A helical protein surface that mixes exposed nonpolar side chains with charged ones poses a double problem. A binder must cover the greasy patches closely enough to exclude water, while leaving each nearby charge either solvated or paired. The target here was an ArsR/SmtB family transcription factor from Micrococcales, and the binder was a 64-residue minibinder.

Target sequence: MSTEVTARTSVLRALADPVRARVVEELAAGPQPAGELARRVGVSAPTMSKHLRTLLAAGLVVDARGEGDARLRVFRLDGGPVEEVRTWLDRVQAGWDEQLAAYRRHVELRTTTGADG

Starting binder sequence: MTLEEAEEIARRLKNKPVEEVTEEDRSQAIKALIVLIEEARRTGRIPPALTQLSAKIAAYLLRQ

Predicted complex (target, then binder):
């Protein structure tokens, strides 16, 4: 499996969970610490930590605490991975459209030779 | 493709067994997911159809 396919699939897998979707929606309103996210989303702290690890690994969420107090971890969205997925999906679709067009040309050539049909 | 068409594709594919997924289904799912991602970016909300299609497409791609 290619590195790009793995990376894009990881973003899609991270978005494929309703709890993680809620986390993304909450962070769209602004950066928040994990405890606030757990409270707003309605899950336990360990459950939120697991979801945040998945979102961090996919690059959808980044740790924004680095400019201040290191004891206060604050998370924010990074829109880049979603844009990369959207762009990648456009390329996948264009490739499939070209393969279909090539298949149609192949079928037309067999049909226009007439000997088989 | 409209948002309504994308949501319909997500509903149709939600319970379709992997072995019954056609190339046309896969192409429609990709087009629908692009529409749903753009809707989510515009509104700040994650439509349930986006979550459902993301799971289906991820499962398909991992099997390649």
């Amino acid at each position: 499996m290619s590195t790009e396919v793995t990376a894009r699939t990881s973003v899609l897998r991270a978005l494929a969970d309703p709890v993680r979707a809620r986390v993304v929606e909450e962070l769209a309103a602004g950066p928040q610490p994990a405890g606030e996210l757990a409270r707003r989303v309605g899950v336990s702290a360990p459950t939120m930590s697991k979801h945040l690890r998945t979102l961090l690994a996919a690059g959808l969420v980044v740790d924004a605490r680095g400019e201040g107090d290191a004891r206060l971890r604050v998370f924010r969205l990074d829109g880049g991975p979603v844009e990369e997925v959207r762009t990648w999906l456009d390329r996948v679709q264009a490739g499939w459209d070209e393969q279909l067009a090539a298949y149609r040309r192949h079928v037309e050539l067999r049909t226009t030779t007439g000997a088989d049909g | 493709m409209t948002l309504e068409e994308a949501e319909e594709i997500a509903r149709r594919l939600k319970n379709k067994p992997v072995e019954e997924v056609t190339e046309e289904d896969r192409s429609q799912a990709i087009k629908a997911l692009i529409v749903l991602i753009e809707e989510a970016r515009r509104t700040g909300r994650i439509p349930p159809a986006l979550t459902q299609l993301s799971a289906k497409i991820a499962a398909y791609l991992l099997r390649q």

Nothing was tested at the bench; all structures and effects on binding are a model's predictions.

At the start, the binder's second helix lay along the target's Leu89, Gln93 and Trp96 and formed salt bridges with its Glu83 and Arg86. A binder loop touched the target around Val24, and the third helix lay against the target's Leu12, Leu15, Ala16 and Trp88. Each step mutated one binder residue in the baseline, the best design up to that point.

The first step, K31E, decreased predicted affinity. The binder's Lys31 had rested against the target's Gln93, and with glutamate there the complex could not be modelled reliably. An acid may be unwelcome near the target's Asp90, one helical turn from Gln93.

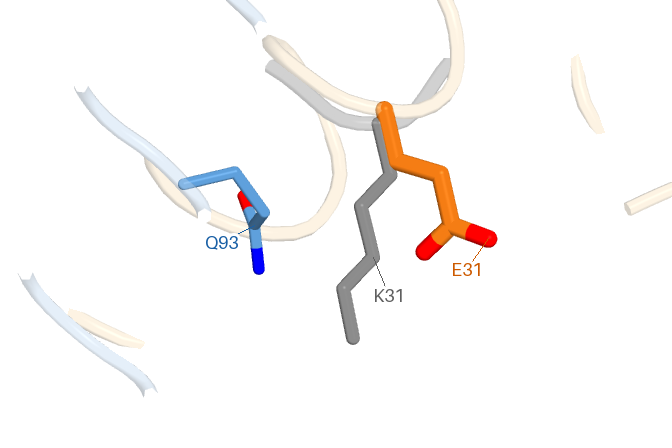
K31E beside the target's Gln93, with the old side chain in gray, the new one in orange and target residues in blue. The close-ups each come from a single predicted structure, whose polar contacts are dashed; only those that persist from model to model count as bonds in the text.

With E38F, the modelled interaction got weaker. Glu38, on the binder's second helix, had lain against the target's Arg86 and formed a salt bridge with it. The mutant had no dependable placement, but a phenyl ring cannot supply that charge pairing, a likely reason for the loss.

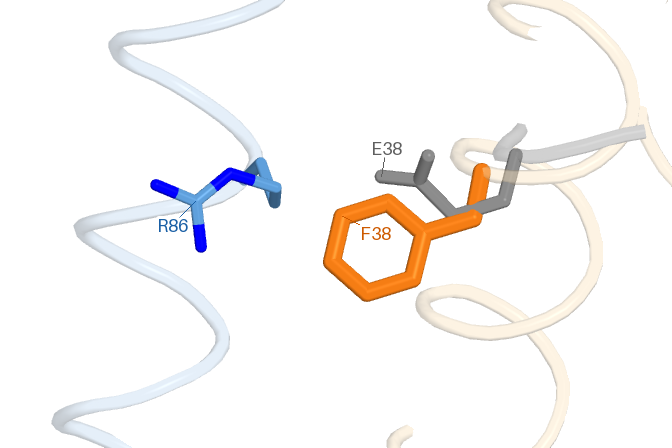
E38F with the target's Arg86.

I30D was expected to give a weaker binder. On the same helix, Ile30 had covered the target's Leu89 and Trp96. Aspartate left the binding mode uncertain, probably because a carboxylate is costly to strip of water against nonpolar side chains.

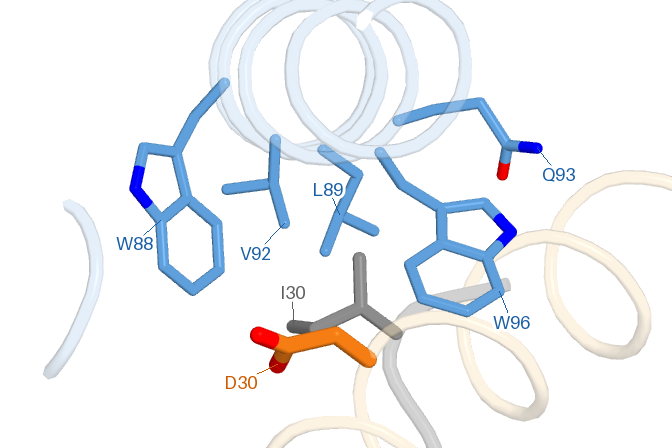
I30D among the target's Trp88, Leu89, Val92, Gln93 and Trp96.

Y60L, in the binder's third helix, increased predicted affinity and became the baseline. Neither tyrosine nor leucine touched the target consistently, so the contacts do not explain the gain. Leucine favors helices and may have helped indirectly through the binder's own fold.

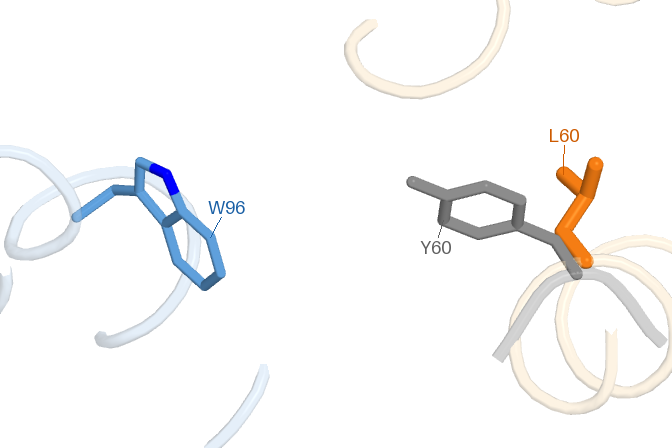
Y60L with the target's Trp96.

The next step, L62K, weakened the modelled interaction. Leu62, near the end of the binder's third helix, had leaned on the target's Thr9, whereas the lysine variant could not be positioned with confidence. The target's Arg13 lies a turn from Thr9 and may have repelled the added positive charge.

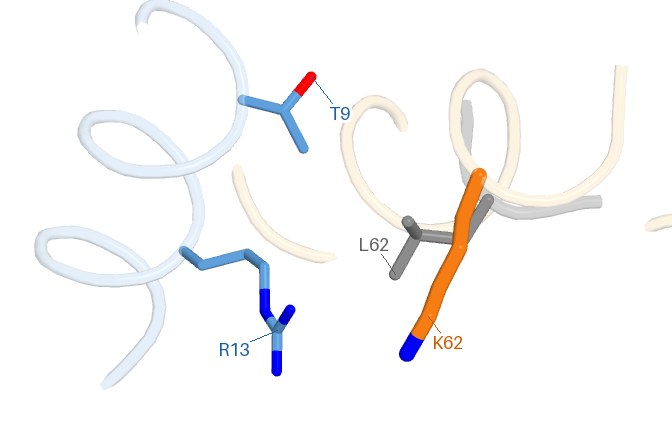
L62K with the target's Thr9 and Arg13.

Predicted affinity fell with L33I. In the binder's second helix, Leu33 had sat against the target's Leu89; isoleucine only grazed the target's Leu12 and Leu89. A hydrogen bond from the binder's Thr51 to the backbone of the target's Leu15 also disappeared. The isomers are equally large, but isoleucine branches nearer the backbone and apparently filled this space less well.

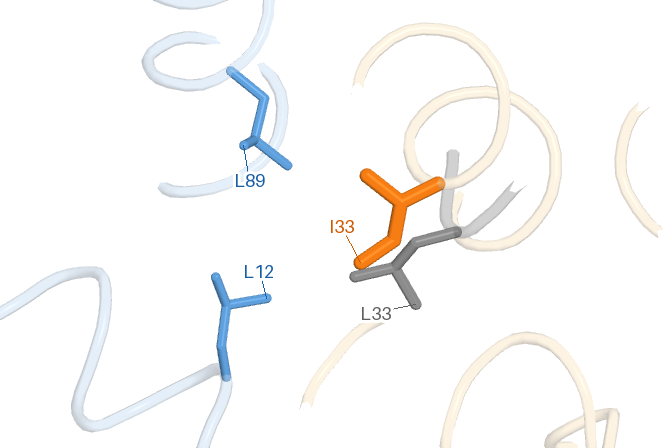
L33I with the target's Leu12 and Leu89.

A55V was expected to make a much weaker binder. Ala55, in the binder's third helix, had just brushed the target's Ala16, and valine yielded no trustworthy model of the complex. Such light contact explains little, although the branched side chain may have crowded a close approach or strained the helix.

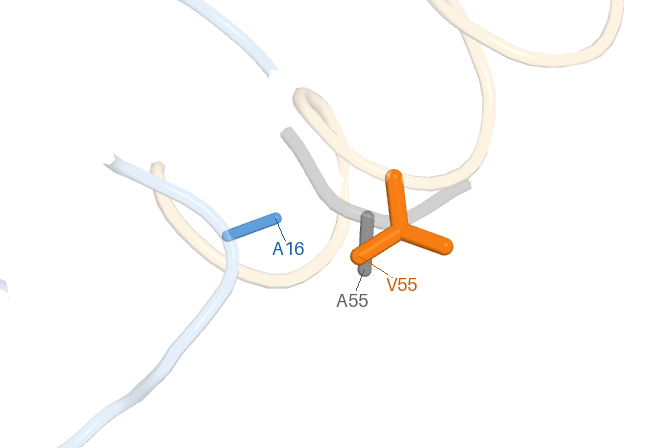
A55V with the target's Ala16.

With L62E, the modelled interaction got much stronger, and this mutation joined Y60L in the baseline. The binder's Glu62 kept leucine's contact with the target's Thr9 and added a salt bridge to its Arg13. Elsewhere, the binder's Arg45 gained a salt bridge to the target's Glu25. Since lysine and glutamate had opposite effects at one position, the sign of the charge near Arg13 probably mattered.

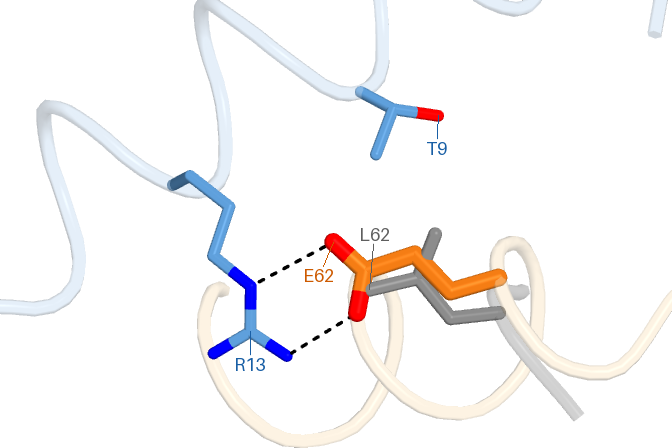
L62E with the target's Thr9 and Arg13.

L50V sharply decreased predicted affinity. Leu50 had reached from the binder's third helix to the target's Leu15, while valine made no lasting contact with the target. One carbon shorter, it seemingly could not span the gap, leaving a nonpolar patch uncovered.

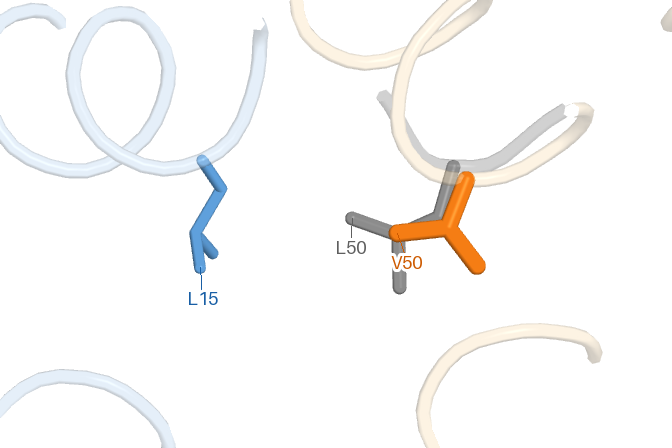
L50V with the target's Leu15.

After I46D, the modelled interaction was far weaker. The binder's loop residue Ile46 had nestled against the target's Ala21, Val24 and Glu25, with a backbone hydrogen bond to Glu25. No reliable arrangement emerged for the mutant. Aspartate would put a negative charge on a largely nonpolar patch beside another acid, plausibly incurring both desolvation and repulsion.

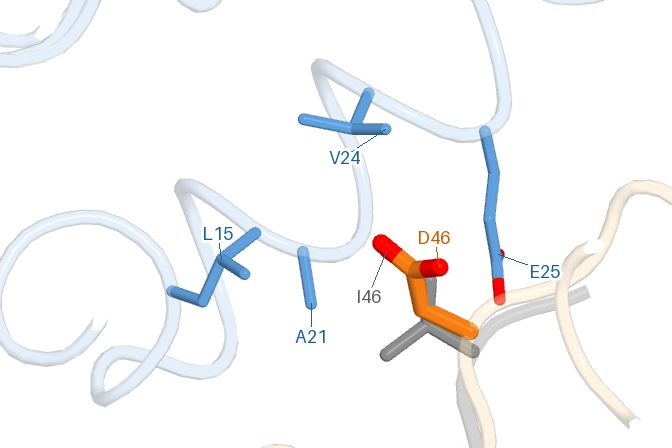
I46D, overlaid on the earlier design's pose, with the target's Leu15, Ala21, Val24 and Glu25.

I30L produced a large drop in predicted affinity. In the current baseline, the binder's Ile30 lay against the target's Leu89 and Gln93; leucine met the target's Val92 and Trp96 instead. Together with the aspartate result, this suggested that the position needed both nonpolar character and a shape that kept it on Leu89.

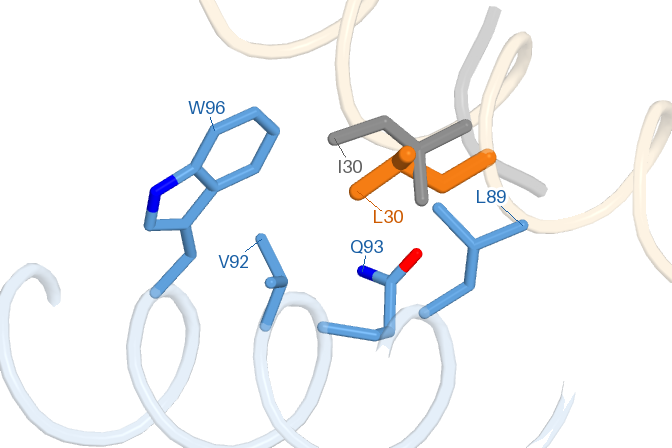
I30L with the target's Leu89, Val92, Gln93 and Trp96.

L61F was expected to give a stronger binder and was carried forward. Leu61, in the binder's third helix, had touched the target's Trp88. Phenylalanine kept that contact and extended to the target's Val5 and Val92. The broader ring apparently buried enough nonpolar surface to outweigh a lost contact between the binder's Ser54 and the target's Leu15.

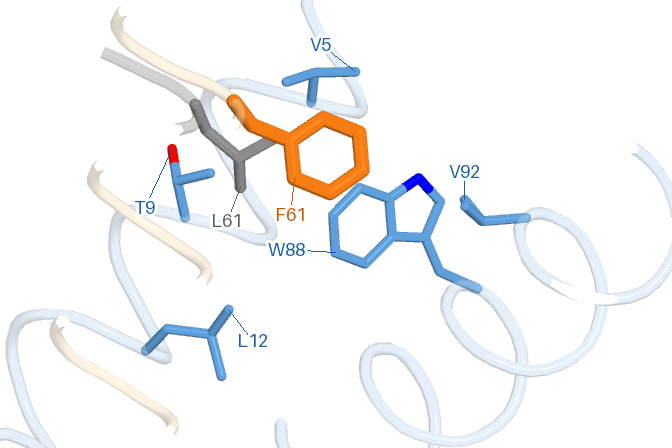
L61F among the target's Val5, Thr9, Leu12, Trp88 and Val92.

I46V left predicted affinity about the same, so the baseline kept isoleucine. Valine preserved the loop's contacts with the target's Ala21, Val24 and Glu25, including the backbone hydrogen bond, and the binder's Arg41 gained packing against the target's Glu83. Unlike aspartate, a slightly smaller branched hydrocarbon seemed sufficient here.

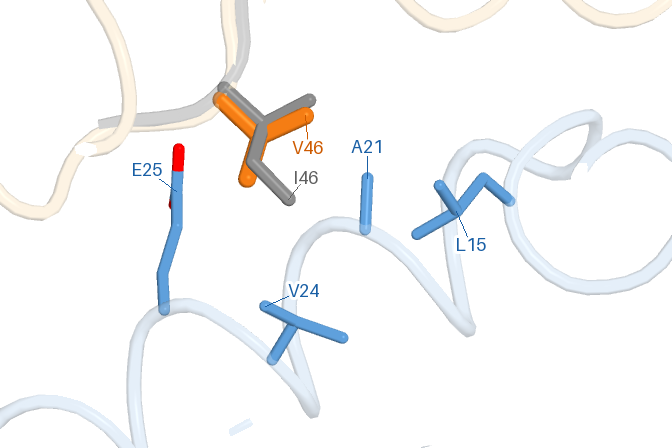
I46V with the target's Leu15, Ala21, Val24 and Glu25.

The modelled interaction got weaker with I57M. Ile57, in the binder's third helix, had pressed against the target's Leu12, which methionine only skimmed. The binder's Leu33, Thr51 and Ser54 picked up contacts with the target's Leu12, Pro18 and Leu15, respectively, but its Phe61 lost the target's Val5 and Val92. The flexible, unbranched chain may have supported the surrounding packing less well.

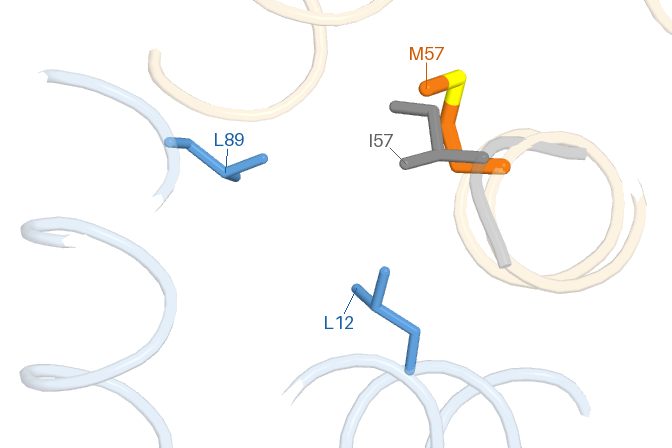
I57M with the target's Leu12 and Leu89.

T51F lowered predicted affinity. Thr51, in the binder's third helix, had touched the target's Ala16, and phenylalanine spread over the target's Ala16, Pro18 and Ala21. The binder's Ser27 also gained a backbone hydrogen bond with the target's Gln93. These additions do not account for the decline, and they show that more contact need not improve a design.

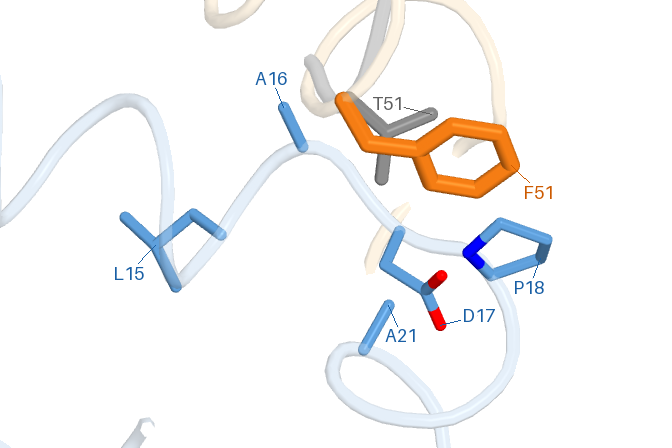
T51F with the target's Leu15, Ala16, Asp17, Pro18 and Ala21.

G44H made no appreciable difference to the modelled interaction and was not retained. Gly44, in the binder's loop, had scarcely met the target's Glu25, while histidine rested on the target's Ala28. A contact at the rim of the site probably buried too little surface to matter.

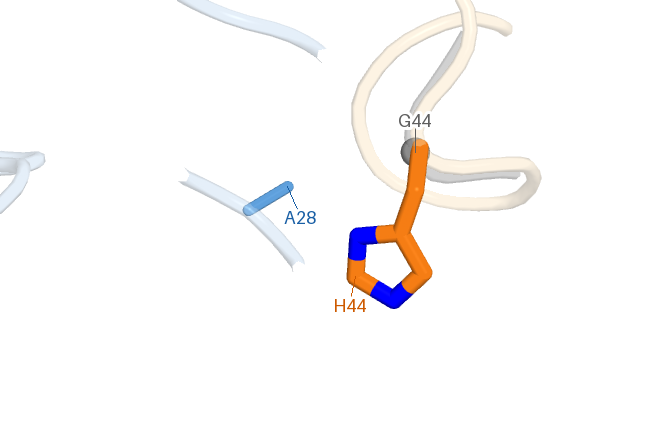
G44H with the target's Ala28.

With K31H, predicted affinity held about steady, and lysine stayed in the baseline. Histidine touched the target's Gln93 more lightly than lysine had, while the binder's Ser27 gained a backbone hydrogen bond with that glutamine. Because largely neutral histidine was tolerated, the earlier glutamate penalty more likely came from adding a negative charge than from removing a positive one.

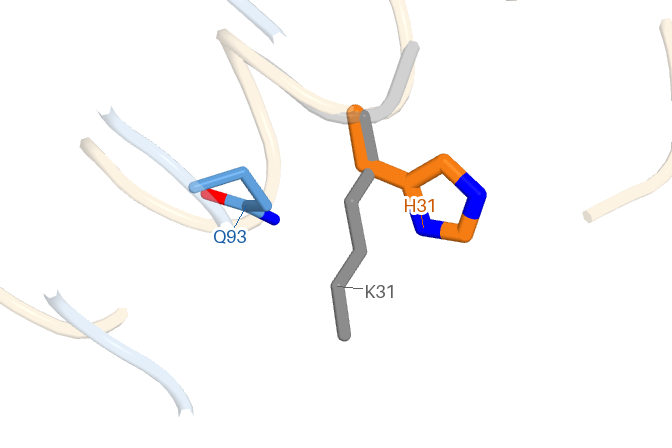
K31H with the target's Gln93.

I57A was expected to yield a far weaker binder. Alanine kept only a trace of isoleucine's contact with the target's Leu12. The binder's Phe61 left the target's Val5 and met its Thr9 and Leu89, and the binder's Ser27 lost a hydrogen bond to the target's Gln93. As with methionine, a looser fit on Leu12 accompanied changes around Phe61, suggesting that Ile57 supported its neighbor as well as covering the target.

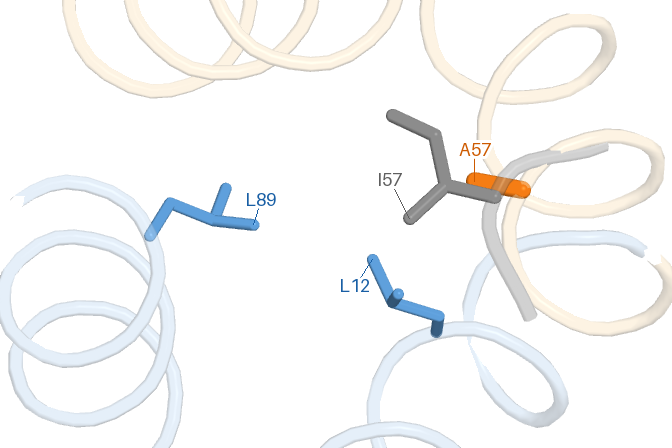
I57A with the target's Leu12 and Leu89.

The best design overall carried Y60L, L61F and L62E. It was expected to be a much stronger binder than the starting design, and its interface was modelled with confidence.

Final binder sequence: MTLEEAEEIARRLKNKPVEEVTEEDRSQAIKALIVLIEEARRTGRIPPALTQLSAKIAALFERQ

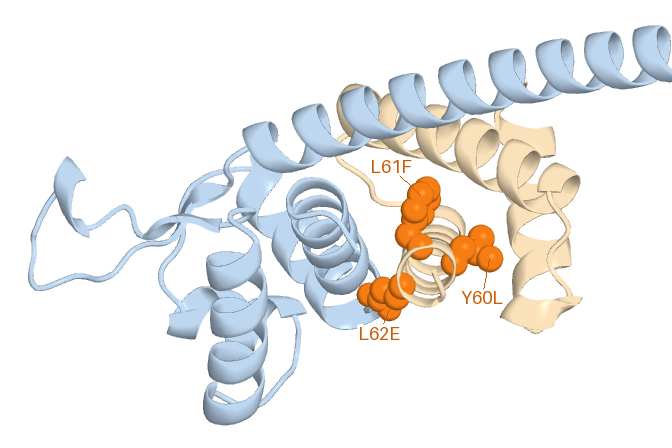
The whole final complex, with the target in pale blue, the binder in pale orange and the side chains that differ from the start as orange spheres.

For this target, the predictions favored a closely fitted nonpolar core: binder Ile30 and Leu33 on the target's Leu89, Leu50 on its Leu15, Ile57 on its Leu12, and aromatic Phe61 across its Val5, Trp88 and Val92. In the binder's loop, position 46 suited either isoleucine or valine against the target's Ala21, Val24 and Glu25. Leucine was preferred to tyrosine at binder position 60, without steady contact with the target.

Around that core, the predictions favored complementary charges, especially binder Glu62 facing the target's Arg13 and Glu38 facing its Arg86. The binder's Arg41 and Arg45 also paired with the target's Glu83 and Glu25, though neither was mutated. They disfavored acids at binder positions 30, 31 and 46, lysine at 62, phenylalanine at 38, shorter side chains at 50 and 57, and added bulk at 51 and 55. Even conservative changes of shape at 30, 33 and 57 reduced predicted affinity, so being hydrophobic was not enough: each side chain had to fit its own patch of the target.